# Fitting a nanobody to a Stenotrophomonas CDI immunity protein

The surface this nanobody covers is mainly helical, with exposed hydrophobic side chains set among charged ones. It belongs to a CDI immunity protein domain-containing protein from Stenotrophomonas.

Target sequence: MSDQLFGSWMDKRDSNWVVFAYFDWIYSSGMFIQMLECLSKRWGFGTDDVDCRFPDNNSFDVDDHFSGVEFSYGLMYDPDVVIVSDEEFGRYLDMACFKYIERTPGSAEYVRSMLSRNEPGNG

Starting nanobody: EVQLQASGGGLVQAGGSLRLSCAASGRTSSSYIMAWFRQAPGKEREFVTAILWSVGLTSYTDSVKGRFTISRDNAKNTVYLEMNSLKPEDTAVYYCATISFRSGSSYLTDSGYDYWGQGTQVTVSS

The two are predicted to dock like this:
Amino acid sequence: MSDQLFGSWMDKRDSNWVVFAYFDWIYSSGMFIQMLECLSKRWGFGTDDVDCRFPDNNSFDVDDHFSGVEFSYGLMYDPDVVIVSDEEFGRYLDMACFKYIERTPGSAEYVRSMLSRNEPGNG
Amino acid sequence: EVQLQASGGGLVQAGGSLRLSCAASGRTSSSYIMAWFRQAPGKEREFVTAILWSVGLTSYTDSVKGRFTISRDNAKNTVYLEMNSLKPEDTAVYYCATISFRSGSSYLTDSGYDYWGQGTQVTVSS
Repeated sequence: MSDQLFGSWMDKRDSNWVVFAYFDWIYSSGMFIQMLECLSKRWGFGTDDVDCRFPDNNSFDVDDHFSGVEFSYGLMYDPDVVIVSDEEFGRYLDMACFKYIERTPGSAEYVRSMLSRNEPGNG
Repeated sequence: EVQLQASGGGLVQAGGSLRLSCAASGRTSSSYIMAWFRQAPGKEREFVTAILWSVGLTSYTDSVKGRFTISRDNAKNTVYLEMNSLKPEDTAVYYCATISFRSGSSYLTDSGYDYWGQGTQVTVSS
């Protein structure tokens, strides 16, 4: 089995490749469920090399004042960064979970319960 | 209510091709996941392929990878199954099904699906 959720699918020219690289890194590192538990609450999750973070416009840190969801890849080496809309984020998370369930069918009920928390417009 | 209408089945020689269609209609104009299942004589209904509607990401059972392609047409609320290099073991009644809302059931098992079309028979002769 590939260590990557998207792998060759990501090979298409896509300006949002950073998002797929993030999920592939998290999956290959064995942290998919931990990541999902965080992102479902709109809590950021990352490692040494990748990150996903959410805005906090009430933060004293102005770097937290943005719109959408930020993904970063290559944190140690001039990272590639993309910000996607909340709607796009929901679609990307759905894609990652769709592939994860394919690889780990027994997780389906838990994964889908986390997706319900992150439903746009409902919480 | 979602109503699913599957069509395109028939008799084909081994190595041949068929295209199945599944049109969705009713109170919901779009689906979260659409899938094809099949049931061969004397066997349990099994997952064939699914598509995540919003983005077109697909999943296939191993036995059909490289031979079958699921696709969608958002404007027509329709999915297609292009079946190539057909084998006698592909003979089955093919069912389309949908999960209409983001909810907590697996898309790989038939128990997770809300709505089902009537089947369409595919017969592959040797």

All structures and outcomes here are computed predictions, not measurements. Numbering is sequential along each chain rather than following an antibody scheme. Substitutions are always in the binder, and each trial is compared with the reference, the best design up to that point.

## Trial 1: p.Leu52Gly, p.Val55Leu and p.Leu108Val

Predicted affinity after these substitutions stands far below that of the reference, the starting design, and no reliable pose emerges. In the reference, Leu52 rests against target Asp94, Met95 and Phe98, Val55 against Arg91 and Met95, and Leu108 against Ile101 and Pro105. Shrinking both leucines plausibly removes useful hydrophobic surface, but the effects cannot be separated.

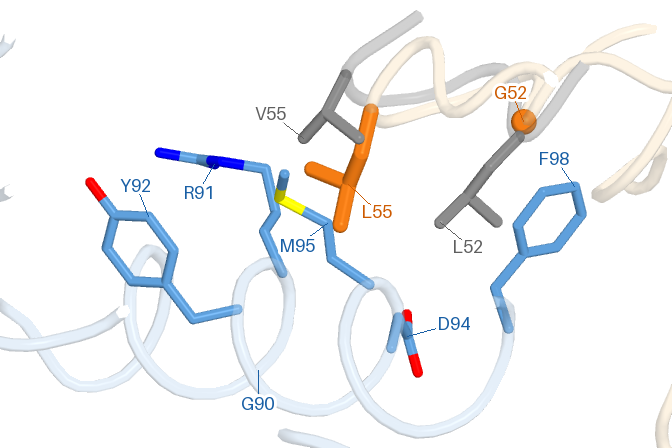
p.Val55Leu and p.Leu52Gly overlaid on the reference pose near target Arg91, Asp94, Met95 and Phe98, with old side chains gray, new ones orange and target residues blue. Only one of the repeated predictions is pictured each time, with dashes for its possible hydrogen bonds; the text counts only contacts that most of the models share.

## Trial 2: p.Tyr107Leu

If this substitution is introduced, binding is predicted to weaken sharply, leaving no dependable pose. Tyr107 in CDR3 lies against target Phe98 and Ile101 and hydrogen bonds to the Phe98 backbone. Leucine stays hydrophobic but has neither ring nor hydroxyl, so hydrophobicity alone seems insufficient here.

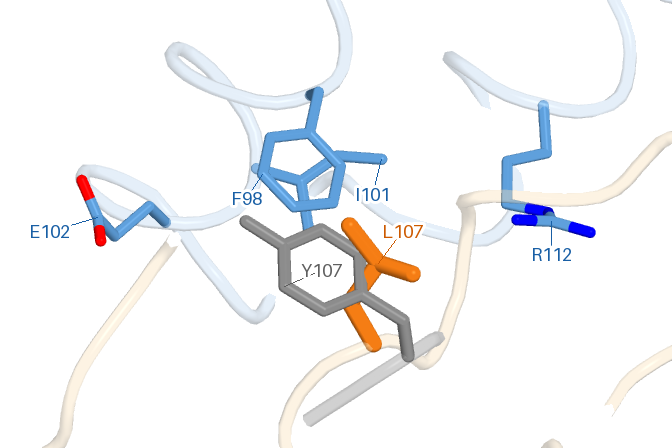
p.Tyr107Leu overlaid on the reference pose beside target Phe98, Ile101 and Glu102.

## Trial 3: p.Val55Met, p.Ser106Ile and p.Tyr107Leu

This combination is computed to be strongly unfavorable for binding, and its placement is uncertain. Methionine lengthens the side chain facing target Arg91 and Met95, while isoleucine replaces a serine that only grazes Ile101, Ala108 and Arg112. Since p.Tyr107Leu is damaging by itself, we learn only that the other two do not rescue it.

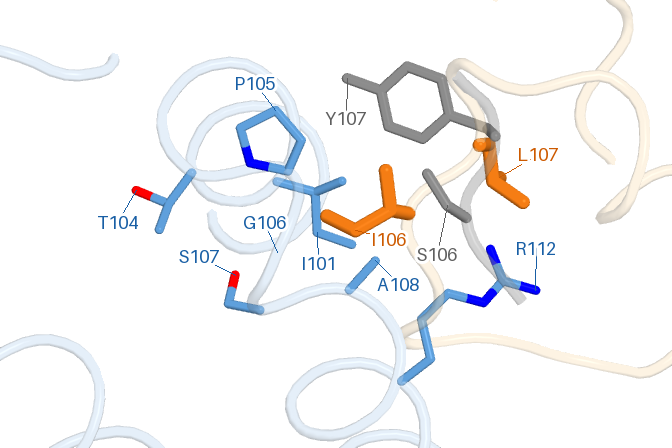
p.Ser106Ile and p.Tyr107Leu overlaid on the reference pose near target Ile101, Ala108 and Arg112.

## Trial 4: p.Thr58Asp, p.Ser59Phe and p.Ser105Tyr

Modelled affinity with these changes falls far below the reference, without a credible pose. Thr58 only brushes target Phe98 and Lys99. Ser59 touches Phe98 and hydrogen bonds to Glu102, while the Ser105 backbone bonds to Arg112. Large rings may crowd these serine sites, though the new charge could also contribute.

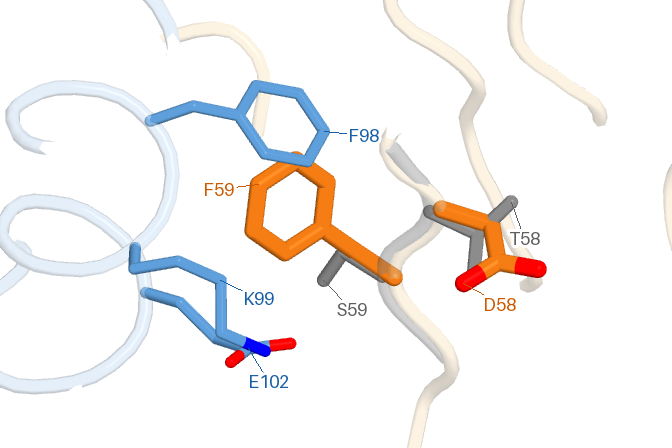
p.Ser59Phe and p.Thr58Asp overlaid on the reference pose by target Phe98, Lys99 and Glu102.

## Trial 5: p.Val55Leu

With this substitution alone, binding is expected to weaken. Leu55 keeps valine's contact with target Met95 but loses Arg91. In CDR3, Arg102 gains a hydrogen bond to the target's Gly90 backbone but gives up its Glu119 salt bridge, and Ser105 loses its backbone bond to Arg112. The longer side chain may disturb how the whole binder sits.

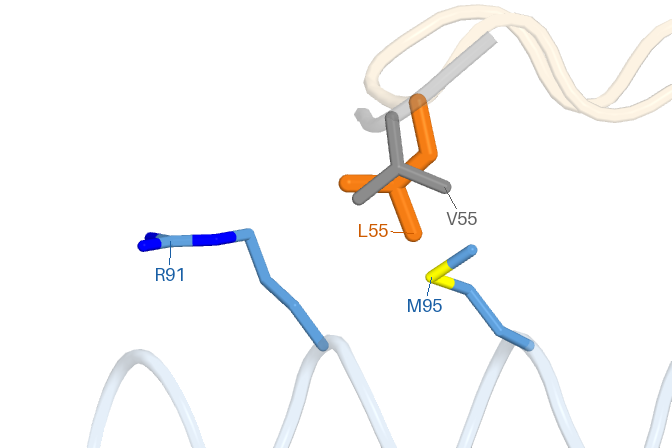
p.Val55Leu beside target Arg91 and Met95.

## Trial 6: p.Ser103Trp and p.Gly104Ile

This pair is predicted to be favorable for binding, and the variant becomes the reference. Trp103 lies against target Arg112, replacing the serine's backbone hydrogen bond. Gly104 hardly reached the target, whereas Ile104 meets Asp94 and Phe98. Covering more of that aromatic ring is a plausible benefit, but neither substitution is tested alone.

The pose also shifts. Val55 trades target Arg91 for Trp9, Leu57 reaches Phe6, and the Thr58 backbone bonds to Lys99. Leu52 loses Asp94, and Ser59 loses its hydrogen bond to Glu102.

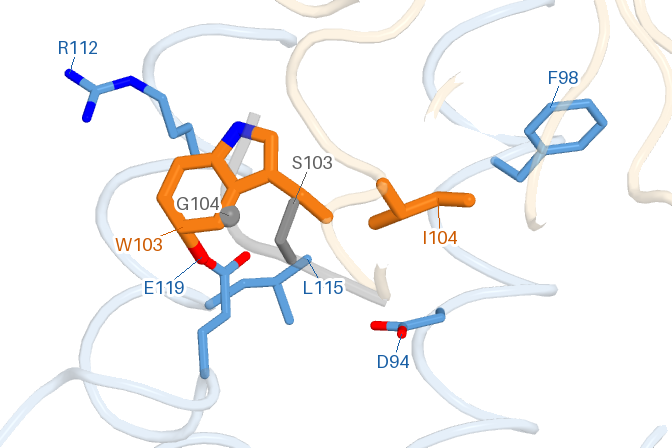
p.Ser103Trp and p.Gly104Ile near target Asp94, Phe98 and Arg112, with the old binder overlaid on the new pose.

## Trial 7: p.Ala50Leu and p.Val55Ile

Computed affinity after these substitutions is far below that of the new reference, and the pose is unresolved. Ala50 sits against target Phe98, and Val55 against Trp9 and Met95. Both changes add bulk where contact already exists, so crowding is a reasonable guess.

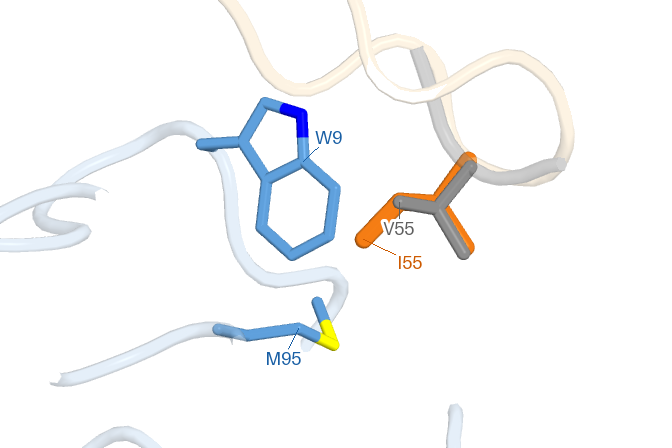
p.Val55Ile overlaid on the reference pose next to target Trp9 and Met95.

## Trial 8: p.Leu52Asp and p.Ser59Gly

If these are introduced, predicted binding weakens greatly, with no trustworthy pose. Leu52 covers target Met95 and Phe98, nonpolar neighbors that cannot compensate a carboxylate for losing its water. Glycine also removes the side chain with which Ser59 touches Phe98 and Glu102. Either could matter.

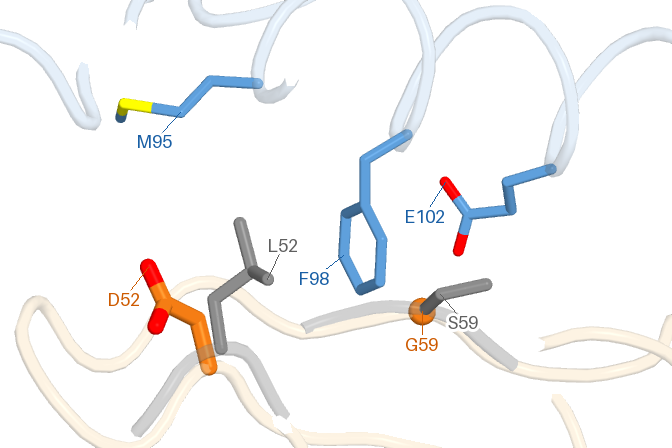
p.Leu52Asp and p.Ser59Gly overlaid on the reference pose near target Met95, Phe98 and Glu102.

## Trial 9: p.Tyr32Val

This CDR1 substitution is modelled as unfavorable for binding. Tyr32 hydrogen bonds to target Asp94, while the short, nonpolar valine makes no lasting contact. Arg102 also loses its salt bridge to Asp94 and Leu57 loses Phe6, although Ser59 regains its bond to Glu102. Tyrosine may therefore help organize the polar contacts around Asp94.

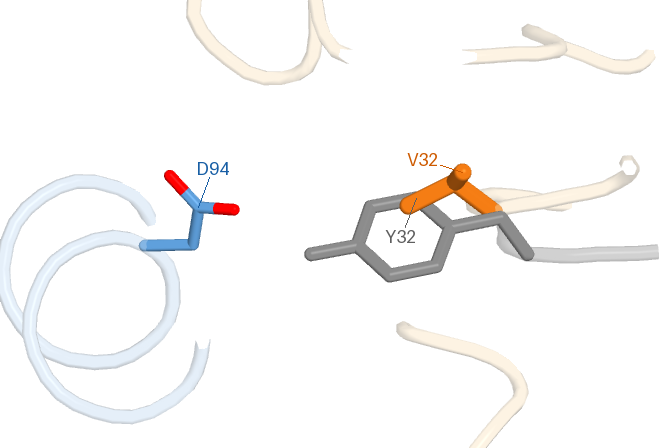
p.Tyr32Val beside target Asp94.

## Trial 10: p.Leu57Asp and p.Ile104Tyr

Expected affinity with this pair lies far below the reference, and no convincing pose is found. Leu57 nestles among target Phe6, Trp9, Met95, Phe98 and Lys99, a largely hydrophobic setting that should suit aspartate poorly despite the lysine. Tyrosine may also be too large for Ile104's place against Asp94 and Phe98.

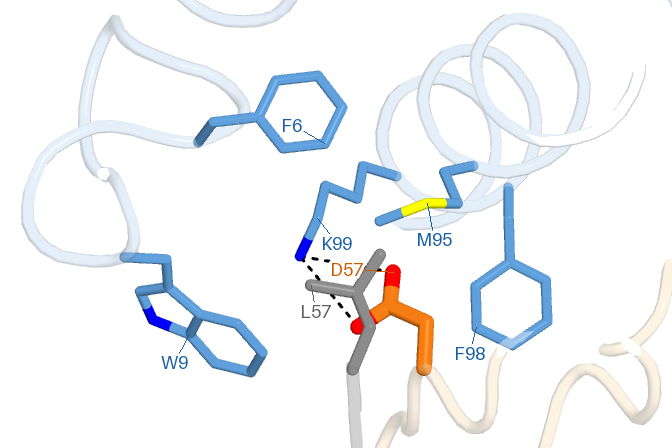
p.Leu57Asp among target Phe6, Trp9, Met95, Phe98 and Lys99.

## Trial 11: p.Arg102Ser and p.Tyr107Ile

Introducing these is predicted to weaken binding greatly and leaves the pose in doubt. Binder Arg102 forms a salt bridge with target Asp94 and bonds to the Gly90 backbone, probably beyond serine's reach. Tyr107 now bonds to the backbones of target Phe98 and Glu102, which an isoleucine side chain cannot do. The result echoes trial 2, so arginine's own contribution remains unknown.

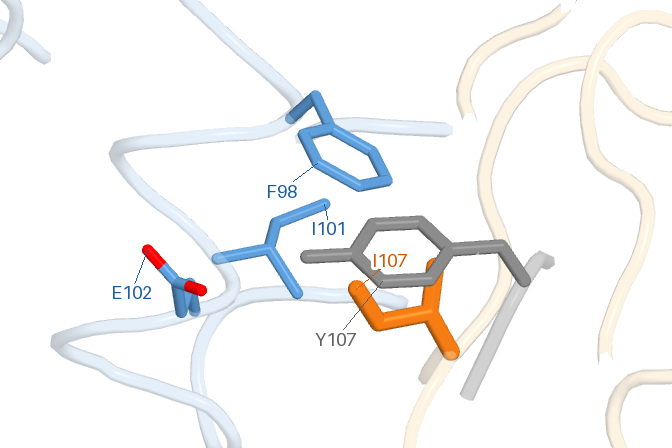
p.Tyr107Ile near target Phe98, Ile101 and Glu102.

## Trial 12: p.Leu52Met, p.Leu57Arg and p.Ser59Ala

Together these are computed to be highly unfavorable for binding, with no reliable placement. Methionine preserves the nonpolar character facing target Met95 and Phe98, and alanine removes a hydroxyl near Glu102. Arginine is the likeliest suspect, as it brings positive charge into Leu57's hydrophobic site beside target Lys99, but it is not isolated.

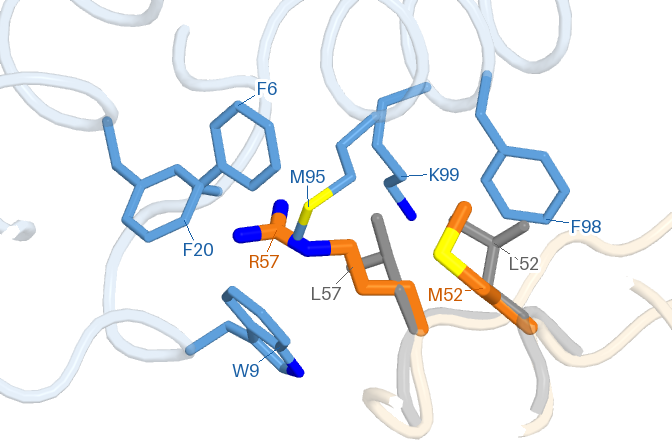
p.Leu57Arg and p.Leu52Met overlaid on the reference pose near target Phe6, Trp9, Met95, Phe98 and Lys99.

## Trial 13: p.Tyr32Trp, p.Leu52Pro and p.Tyr107Lys

Predicted affinity here stands far below the reference, and the complex cannot be modelled with confidence. Tryptophan lacks the hydroxyl that Tyr32 offers target Asp94. Proline may distort CDR2 where it meets Met95 and Phe98, and lysine replaces the ring against Phe98 and Ile101 with a flexible, charged chain. Any of these could be responsible.

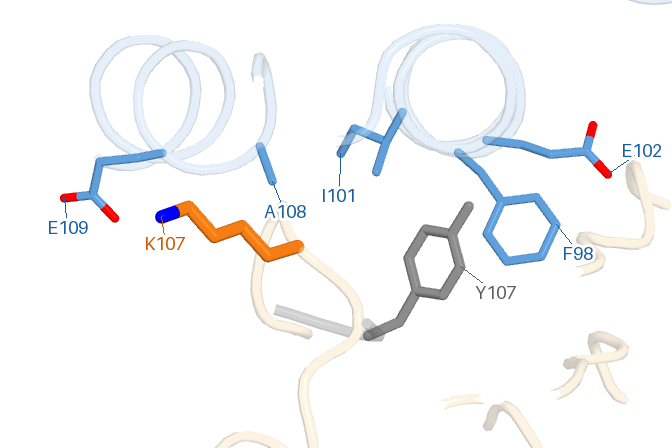
p.Tyr107Lys overlaid on the reference pose near target Phe98, Ile101 and Glu102.

## Trial 14: p.Ala50Ser, p.Trp103Tyr and p.Ile104Lys

If these go in, binding is expected to weaken markedly, with no well-supported pose. Ala50 and Ile104 both touch target Phe98, and Trp103 touches Arg112. Lysine might pair with target Asp94, but making two of Phe98's neighbors polar may cost more. The smaller ring at 103 cannot be judged separately.

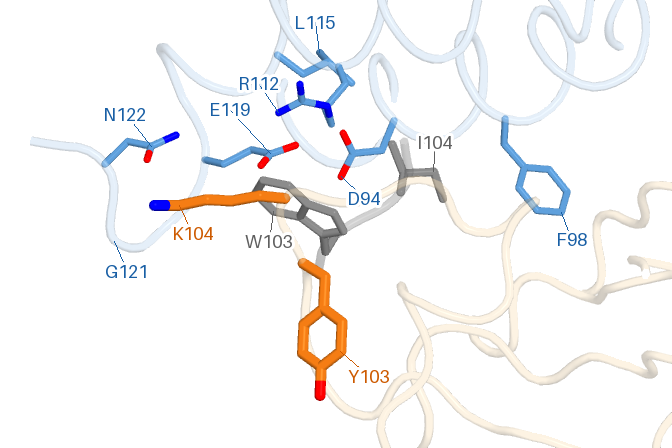
p.Trp103Tyr and p.Ile104Lys overlaid on the reference pose near target Asp94, Phe98 and Arg112.

## Trial 15: p.Leu52Met

On its own, this substitution is predicted to favor binding, and it joins the reference. Met52 contacts target Met95 and Phe98, just as leucine did. Elsewhere, Ile104 gains Cys97 and Leu115, while Val55 loses Trp9. Flexible, unbranched methionine may let the interface settle more comfortably. This also suggests that trial 12's loss involves its other substitutions.

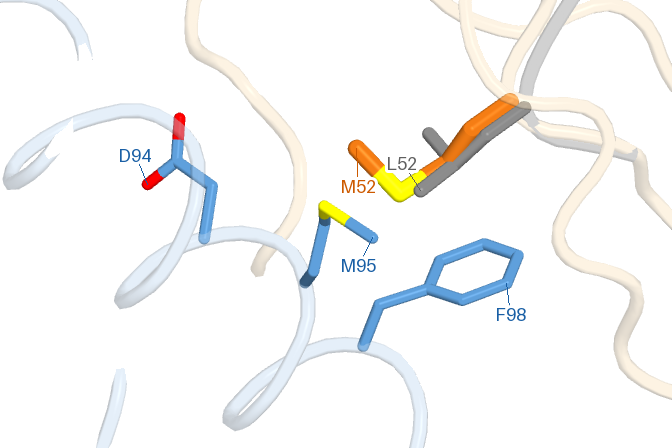
p.Leu52Met near target Asp94, Met95 and Phe98.

## Trial 16: p.Ile99Met, p.Phe101Leu and p.Trp103Ser

Computed affinity after these CDR3 substitutions stands above that of the reference, and all three are kept. Binder positions 99 and 101 have no persistent target contact before or after, and restoring Ser103 gives up the contact with target Arg112. Ile104 moves onto Phe98 and away from Cys97 and Leu115. These contacts do not clearly explain the gain, but Trp103 appears dispensable in this background.

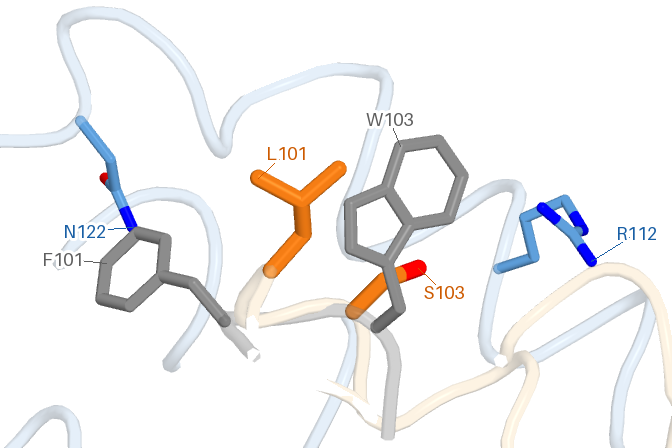
p.Trp103Ser and p.Phe101Leu with target Arg112 and Asn122.

## The resulting design

The best design is the trial 16 variant, which differs from the start by p.Leu52Met, p.Ile99Met, p.Phe101Leu and p.Gly104Ile. It is predicted to bind far better than the starting nanobody, with a confidently modelled interface.

Final sequence: EVQLQASGGGLVQAGGSLRLSCAASGRTSSSYIMAWFRQAPGKEREFVTAIMWSVGLTSYTDSVKGRFTISRDNAKNTVYLEMNSLKPEDTAVYYCATMSLRSISSYLTDSGYDYWGQGTQVTVSS

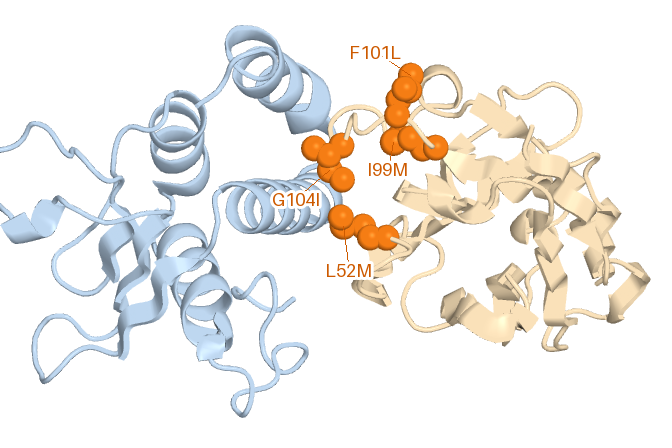
The whole final complex, with the target pale blue, the binder pale orange and side chains that differ from the start as orange spheres.

## What this target wants from a binder

The predictions favor close, mostly nonpolar coverage of target Phe98 and neighboring Met95. Binder Ile33, Ala50, Met52, Leu57 and Ile104 surround Phe98, with Leu57 extending to Phe6 and Trp9. Methionine is preferred over leucine at 52, and valine over leucine at 55, beside Met95.

Tyrosine is favored at 107, where it combines contact with target Phe98 and Ile101 with hydrogen bonds to the target backbone. Target Asp94 is served by Tyr32's hydrogen bond and binder Arg102's positive charge. Around the edge, Leu108 covers target Ile101 and Pro105, Ser105 and Ser106 meet Arg112, and Ser59 and framework Tyr60 and Lys65 meet Glu102.

The clearest things to avoid are replacing either Tyr32 or Tyr107 with an aliphatic residue and putting leucine at 55. Charges at 52, 57 or 104 and extra bulk at 50 or 59 also accompany large predicted losses, though only in combinations, so those warnings are less certain.